# Editing a minibinder against an Endozoicomonas HPt domain

The target was an HPt domain-containing protein from Endozoicomonas, possibly a single domain of it: MLDLTNLQQITDGNRAMLNSLLSEFVRTTDSDLKDLANAVSSQQKDLITRLSHRIKGAASIVGASELAELTGELETKGKQAHPDDSSELLNKIIDCYNDVSKEIDLYK

The starting design was a 67-residue minibinder: SPTKKELVEYLEDLLEIAKALGNELGIRFAEFLYDKFVDDDDDEDEDEVDQLEGALDFADGLVRRAA

Predicted starting complex, target first:
Amino acid sequence: MLDLTNLQQITDGNRAMLNSLLSEFVRTTDSDLKDLANAVSSQQKDLITRLSHRIKGAASIVGASELAELTGELETKGKQAHPDDSSELLNKIIDCYNDVSKEIDLYK
Amino acid sequence: SPTKKELVEYLEDLLEIAKALGNELGIRFAEFLYDKFVDDDDDEDEDEVDQLEGALDFADGLVRRAA
Repeated sequence: MLDLTNLQQITDGNRAMLNSLLSEFVRTTDSDLKDLANAVSSQQKDLITRLSHRIKGAASIVGASELAELTGELETKGKQAHPDDSSELLNKIIDCYNDVSKEIDLYK
Repeated sequence: SPTKKELVEYLEDLLEIAKALGNELGIRFAEFLYDKFVDDDDDEDEDEVDQLEGALDFADGLVRRAA
């Protein structure tokens, strides 16, 4: 479930602005998750860390707290000297994002 | 890894760009980040710096692409 408190503050309840912000989040996160999947599959830990961090930051602002938590976990794995296989965590992130994306569609 | 001061300078530059473009949503988002992150005196908080960096990447797209 999205907590829209931050976005309502930013947009002052303006529906068009809220929709624009949510659309930018979806577009940006769609792109970042594709890049993150490639980085996980290629075991590029610096890229995993950077992309996870970026998604986490955006998710925190839009109020997708579970997505922020999961991407924070993957960011931590990317900082490890010997990261384990990240595929399971990536799948959880994608599933969570799909739920978030569907919820965003309901607000538009 | 950028310092908090570098990120705050970037945020201030981004706000100027949003104002020059007339991007009201960009202005509001950048001001929200400024209020949320800049009035904290703890410049060495790595978690805060990391959070600001992630949010700034999103803000950059919002300001530049929506223009």

The site was mostly helical. The binder's second helix lay against a hydrophobic patch formed by the target's Ile10, Met17, Leu21 and Ile61. Its third helix covered the target's Phe25 and Ala58 and reached a polar rim that included Glu24, Thr28, His53 and Arg54. All structures and outcomes here were computed rather than measured, so real binding may differ.

## 1. R28F + A55V

The R28F + A55V variant was predicted to lose much of the starting affinity. The binder's Arg28 had hydrogen-bonded to the backbone of target Ile10 and rested against Ile10 and Met17, while its Ala55 touched target Ile61. The variant could not be placed reliably on the target, and neither edit could be blamed alone. The start remained the working design, the best one so far.

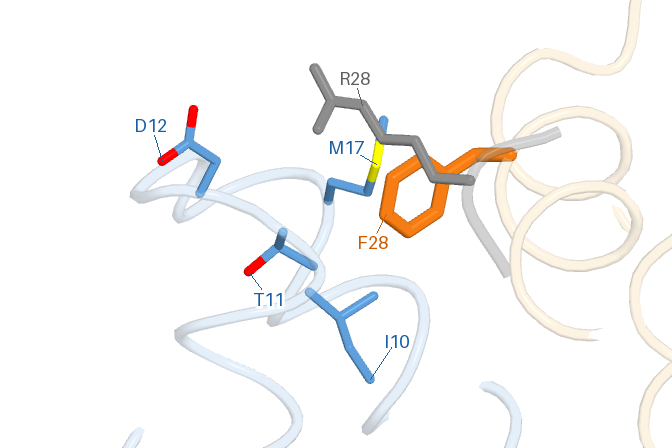
R28F beside target Ile10, Thr11, Asp12 and Met17, with the old side chain gray, the new one orange and target residues blue. In every panel, a dashed line is a polar contact in that particular model; the text follows the consensus of the predictions, so the two can differ.

## 2. D50N

In silico, the D50N variant's affinity was on par with the working design. The binder's Asp50 had leaned on target His53, close to the like charge of target Glu75. Neutral asparagine removed that repulsion and added a hydrogen bond to His53. The tidier contacts brought no clear benefit, and the edit was dropped.

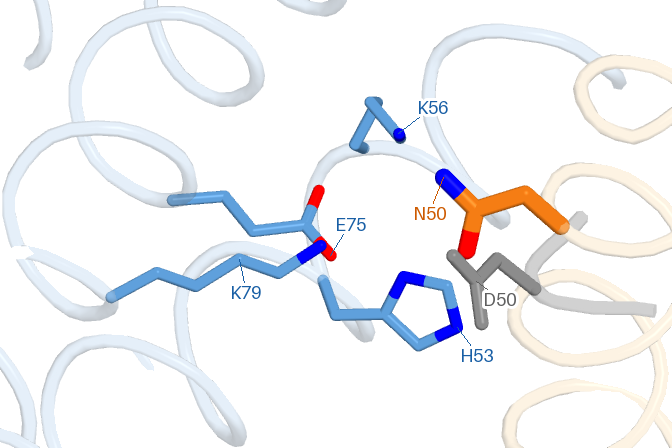
D50N with target His53, Lys56, Glu75 and Lys79.

## 3. L33D + D57E

With L33D + D57E introduced, predicted affinity fell sharply. The binder's Leu33 had only grazed target Ile61, and its Asp57 had lain against target Arg54. No dependable binding arrangement emerged, and the pair was discarded. Replacing a hydrophobic leucine with a charge may have disturbed the binder's own fold, but the edits were not tested separately.

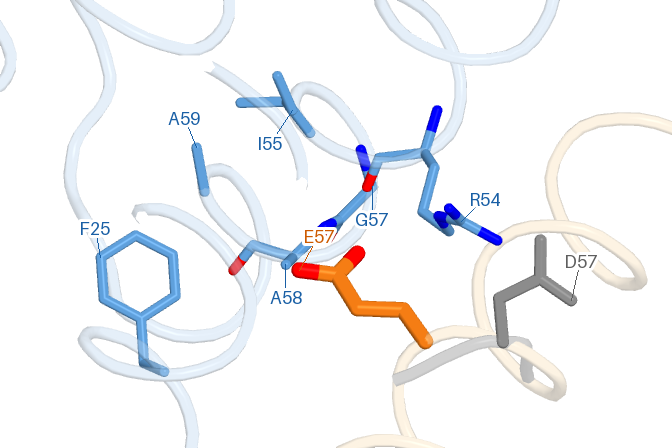
D57E, with the variant laid onto the earlier design's pose, near target Phe25, Arg54, Gly57 and Ala58.

## 4. R28D

The R28D variant was expected to bind far more weakly, and it was set aside. Here binder position 28 changed alone, which was enough to leave the binder's placement uncertain. Aspartate is short and negative, so it probably could neither span the target's Ile10 and Met17 as arginine had nor donate a hydrogen bond to the Ile10 backbone.

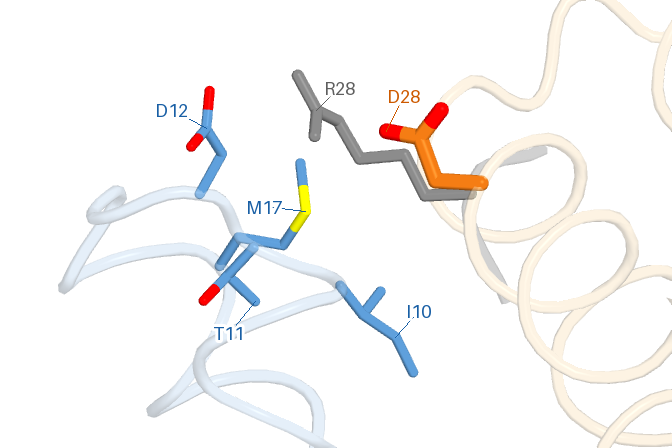
R28D next to target Ile10, Thr11, Asp12 and Met17.

## 5. A55I + L62M

The computed affinity of A55I + L62M roughly matched the working design. Both new binder side chains reached further: Ile55 met target Gly57 as well as Ile61, and Met62 met target Leu21 as well as Glu24. Meanwhile, the binder's Arg28 lost its hydrogen bond to the target backbone. Gains and losses may have cancelled, and neither edit was kept.

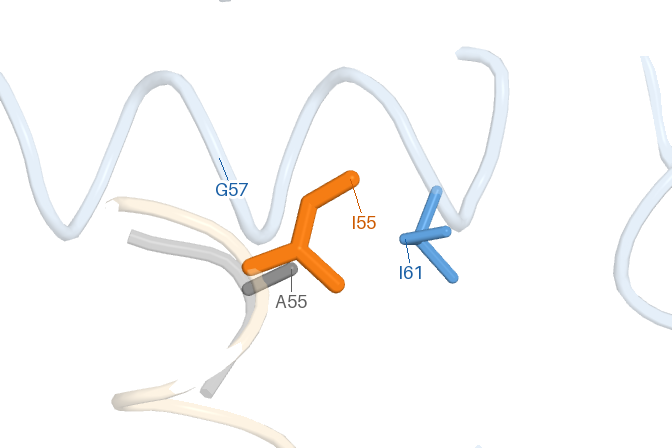
A55I against target Gly57 and Ile61.

## 6. L25I + F58N

With L25I + F58N in place, modelled affinity dropped steeply. The binder's Leu25 had sat against target Ser20 and Leu21, and its Phe58 among target Leu21, Glu24, Phe25 and Ala58. The variant found no convincing position and was discarded. A small polar asparagine seems a poor match for that largely hydrophobic pocket, though the branched isoleucine may also have contributed.

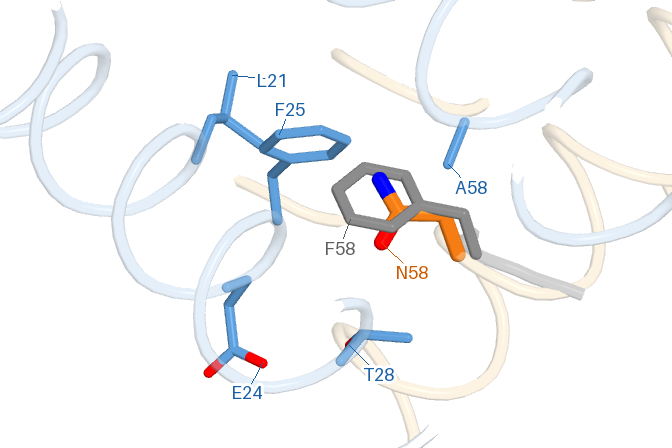
F58N amid target Leu21, Glu24, Phe25, Thr28 and Ala58.

## 7. F58M + L62V

The F58M + L62V variant was predicted to keep about the same affinity. The binder's Met58 settled against the target's Leu21, Phe25 and Val62, suggesting that a flexible hydrophobic side chain could stand in for the ring. The binder's own Val62 still touched target Glu24. Elsewhere, binder Leu25 reached target Met17, and binder Arg65 lost its hydrogen bond to target Thr28. The working design stayed unchanged.

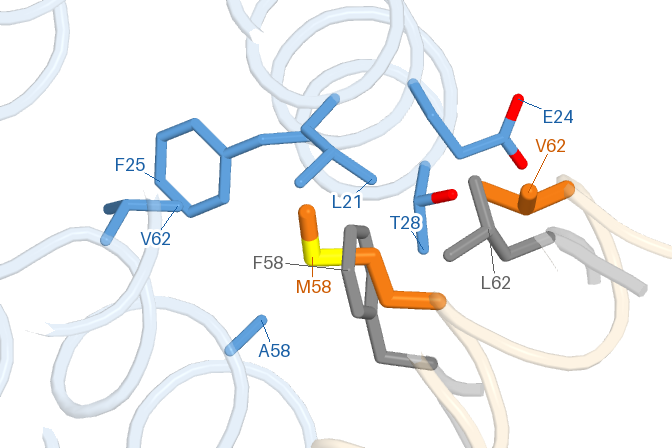
F58M + L62V with target Leu21, Glu24, Phe25 and Val62.

## 8. Q51G + E53K

In silico, the Q51G + E53K variant's affinity declined, so it was not carried forward. Binder position 51 had no lasting target contact in either form, while Lys53 pressed more closely on target His53 than glutamate had. However, binder Phe29 lost touch with target Leu21, and binder Arg65 lost its hydrogen bond to target Thr28. Glycine may have loosened the third helix, although the lysine could not be ruled out.

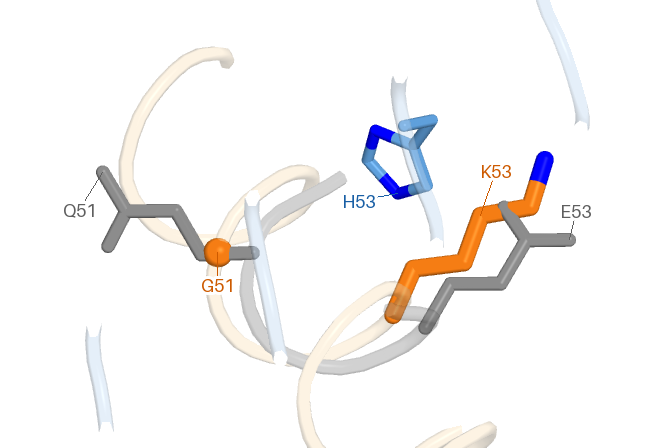
Q51G + E53K near target His53.

## 9. L25R

With L25R introduced, the binder's predicted affinity rose. Leucine had simply rested on target Ser20 and Leu21. Arginine lay along target Met17 and Leu21, hydrogen-bonded to the side chain and backbone of Ser20, and formed a salt bridge with target Glu24. Its long stem and charged tip appeared to suit this boundary between hydrophobic and polar surface.

The binder's Leu62 also gained contact with target Leu21 as its Phe29 and Phe58 lost theirs, and its Arg65 gave up the bond to target Thr28. L25R entered the working design.

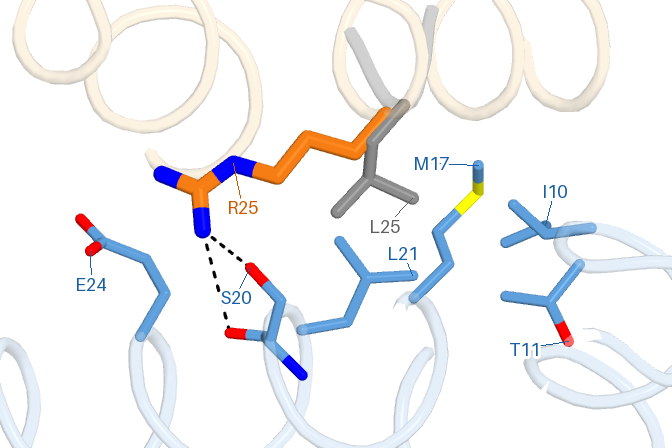
L25R among target Met17, Ser20, Leu21 and Glu24.

## 10. E53S + G61E

The E53S + G61E variant was predicted to gain affinity over the new working design. The binder's Ser53 hydrogen-bonded to target His53, which glutamate had only brushed, while binder Asp50 stopped leaning on that histidine. The binder's Glu61 reached target Thr28, despite lying near the like charge of target Glu24. Replacing glycine may also have steadied the helix. Both edits were kept, their separate contributions unknown.

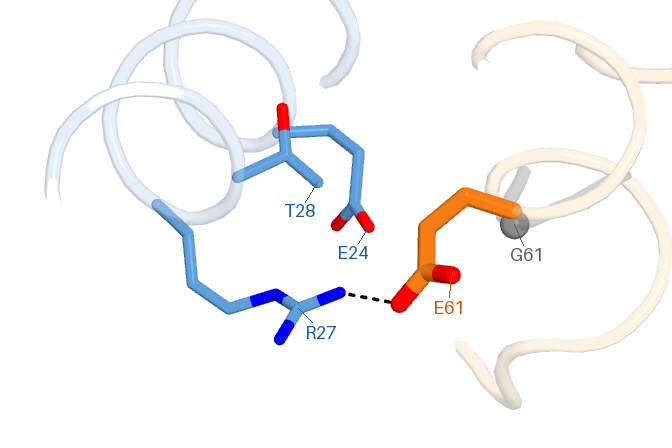
G61E facing target Glu24, Arg27 and Thr28.

## 11. F29L + L62V

The modelled affinity of F29L + L62V improved on the working design, and both edits were adopted. The binder's Leu29 kept contact with target Ile61 but not Ile10, and its Val62 touched target Leu21 and Glu24 just as leucine had. Target Ile61 exchanged contact with binder Phe32 for contact with Phe58, and binder Arg25's bond to the target Ser20 backbone was renewed. The smaller side chains may have let their neighbours settle better.

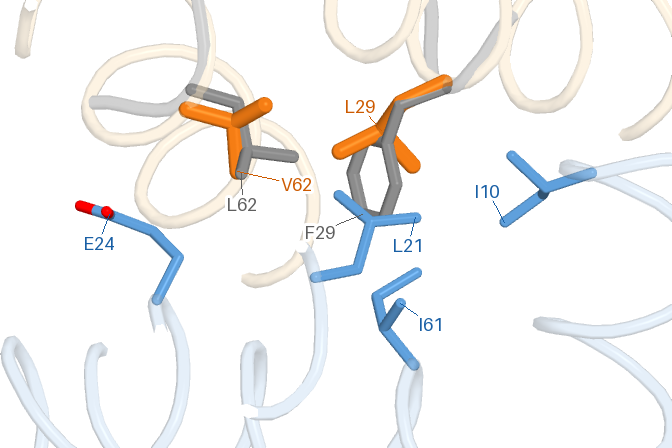
F29L + L62V with target Ile10, Leu21, Glu24 and Ile61.

## 12. L33I + D35K

With L33I + D35K added, computed affinity held steady. Neither position on the binder's second helix had been in consistent contact with the target. Afterwards, Ile33 just skimmed target Ile61 and Lys35 still had no regular partner, which probably explains why even a charge reversal mattered little. The edits were left behind.

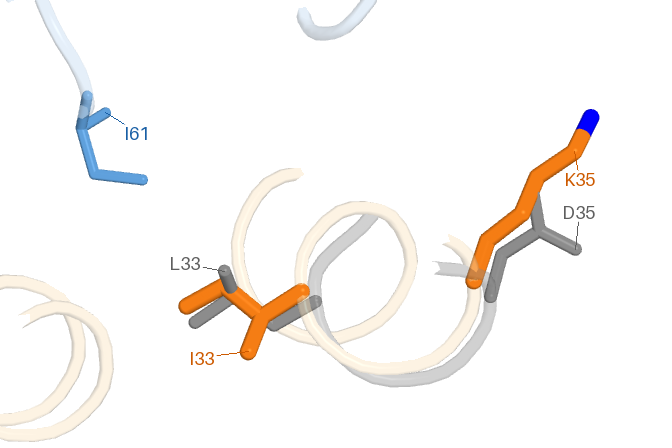
L33I + D35K shown with target Ile61.

## 13. R28I + R65I

The R28I + R65I variant was expected to lose a great deal of affinity. The binder's Ile28 still covered target Ile10 and Met17 but could not hydrogen-bond to the backbone, and Ile65 lacked arginine's salt bridge to target Glu24. Among other shifts, binder Arg25 lost its bond to the target Ser20 backbone, and binder Glu61 approached the like charge of target Asp32. Hydrophobic contact apparently could not replace both arginines, and the pair was rejected.

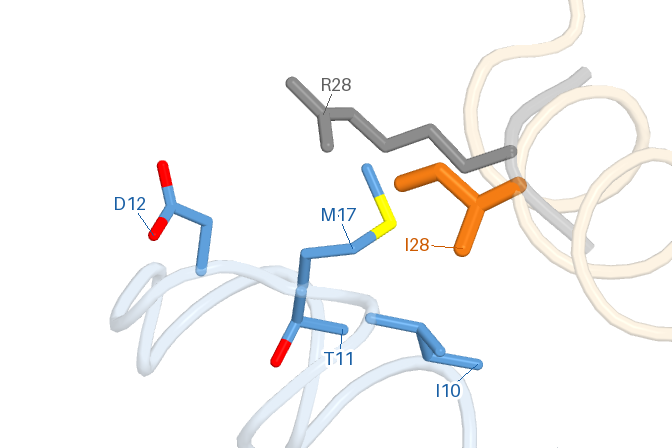
R28I alongside target Ile10, Thr11, Asp12 and Met17.

## 14. R25H + F32N

In silico, the R25H + F32N variant's affinity sank far below the working design. The binder's His25 touched only target Met17, giving up Leu21, the hydrogen bonds to Ser20 and the salt bridge to Glu24. Its Asn32 kept target Ile10 but lost Asn6 and Gln9, and its Val62 slipped off target Glu24. Either shorter side chain could account for the loss, and neither was retained.

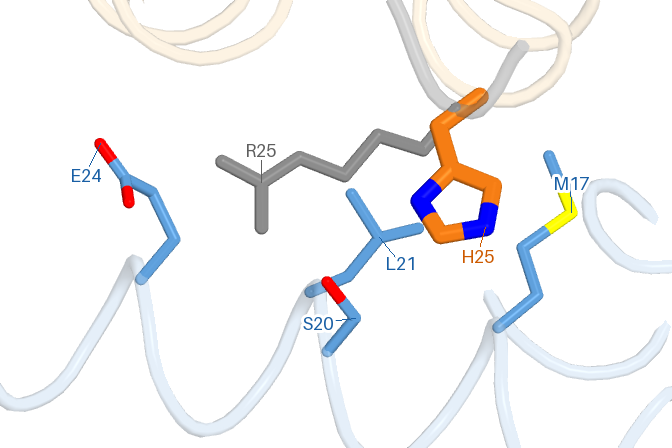
R25H with target Met17, Ser20, Leu21 and Glu24.

## 15. Q51A

With Q51A introduced, predicted affinity stayed about level. Neither glutamine nor alanine engaged the target steadily, and renewed contact between binder Leu29 and target Ile10 made no clear difference. The edit was not kept, but tolerance of helix-friendly alanine fit the idea that glycine had loosened the helix in trial 8.

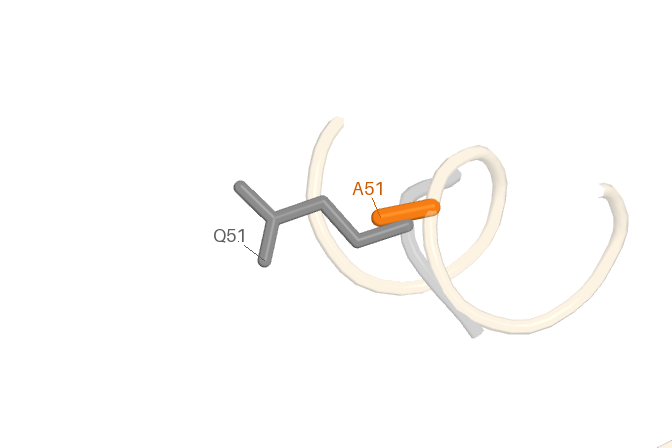
Q51A, with no target residue close enough to be drawn.

## 16. E24Q + E61L

The E24Q + E61L variant was predicted to retain roughly the working design's affinity. The binder's Gln24 made lighter contact with target Met17 than glutamate had, and its Val62 lost touch with target Glu24. Binder Glu61 had by now formed a salt bridge with target Arg54. Leucine kept the contact with target Thr28 but removed both that bridge and the repulsion from target Glu24, perhaps an even trade. The edits were not adopted.

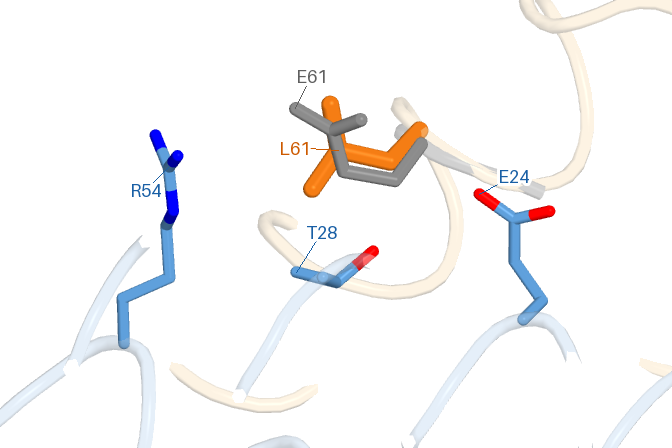
E61L near target Glu24, Thr28 and Arg54.

## The final design

The best design came from trial 11 and carried L25R + F29L + E53S + G61E + L62V. It was predicted to bind far better than the start, with a confidently modelled interface.

Final sequence: SPTKKELVEYLEDLLEIAKALGNERGIRLAEFLYDKFVDDDDDEDEDEVDQLSGALDFADEVVRRAA

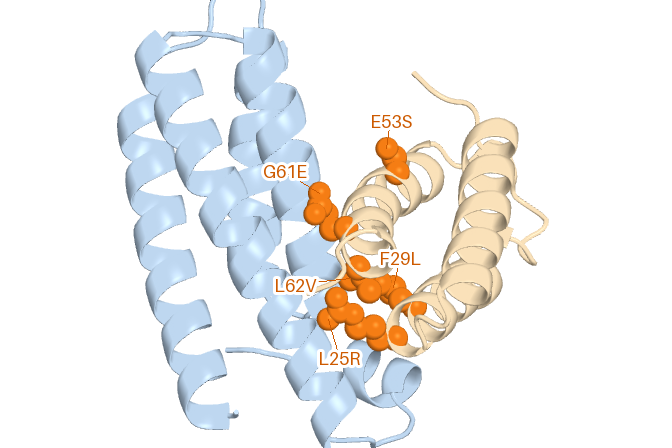
The whole final complex, with the target pale blue, the binder pale orange and side chains that differ from the start as orange spheres.

## What this target wants

The predictions favored a hydrophobic centre edged by arginines. The clearest evidence came from single edits at binder positions 25 and 28. Arg25 linked the target's Met17 and Leu21 to its Ser20 and Glu24, and Arg28 lay across target Ile10 and Met17. The binder's Arg65 also paired with target Glu24, though it was never changed alone.

In the centre, the favored binder put Phe32 on target Asn6, Gln9 and Ile10, and Phe58 on target Phe25, Ala58 and Ile61, with methionine tolerated at 58 in an earlier design. The smaller Leu29 and Val62 helped as a pair. So did Ser53 and Glu61 on the rim, facing target His53 and Thr28, although the charge at 61 appeared dispensable.

The predictions argued against aspartate at binder position 28. Less certainly, because those edits came in pairs, they discouraged other replacements of the interface arginines, small polar residues at 32 or 58, aspartate at 33, and glycine at 51 together with lysine at 53.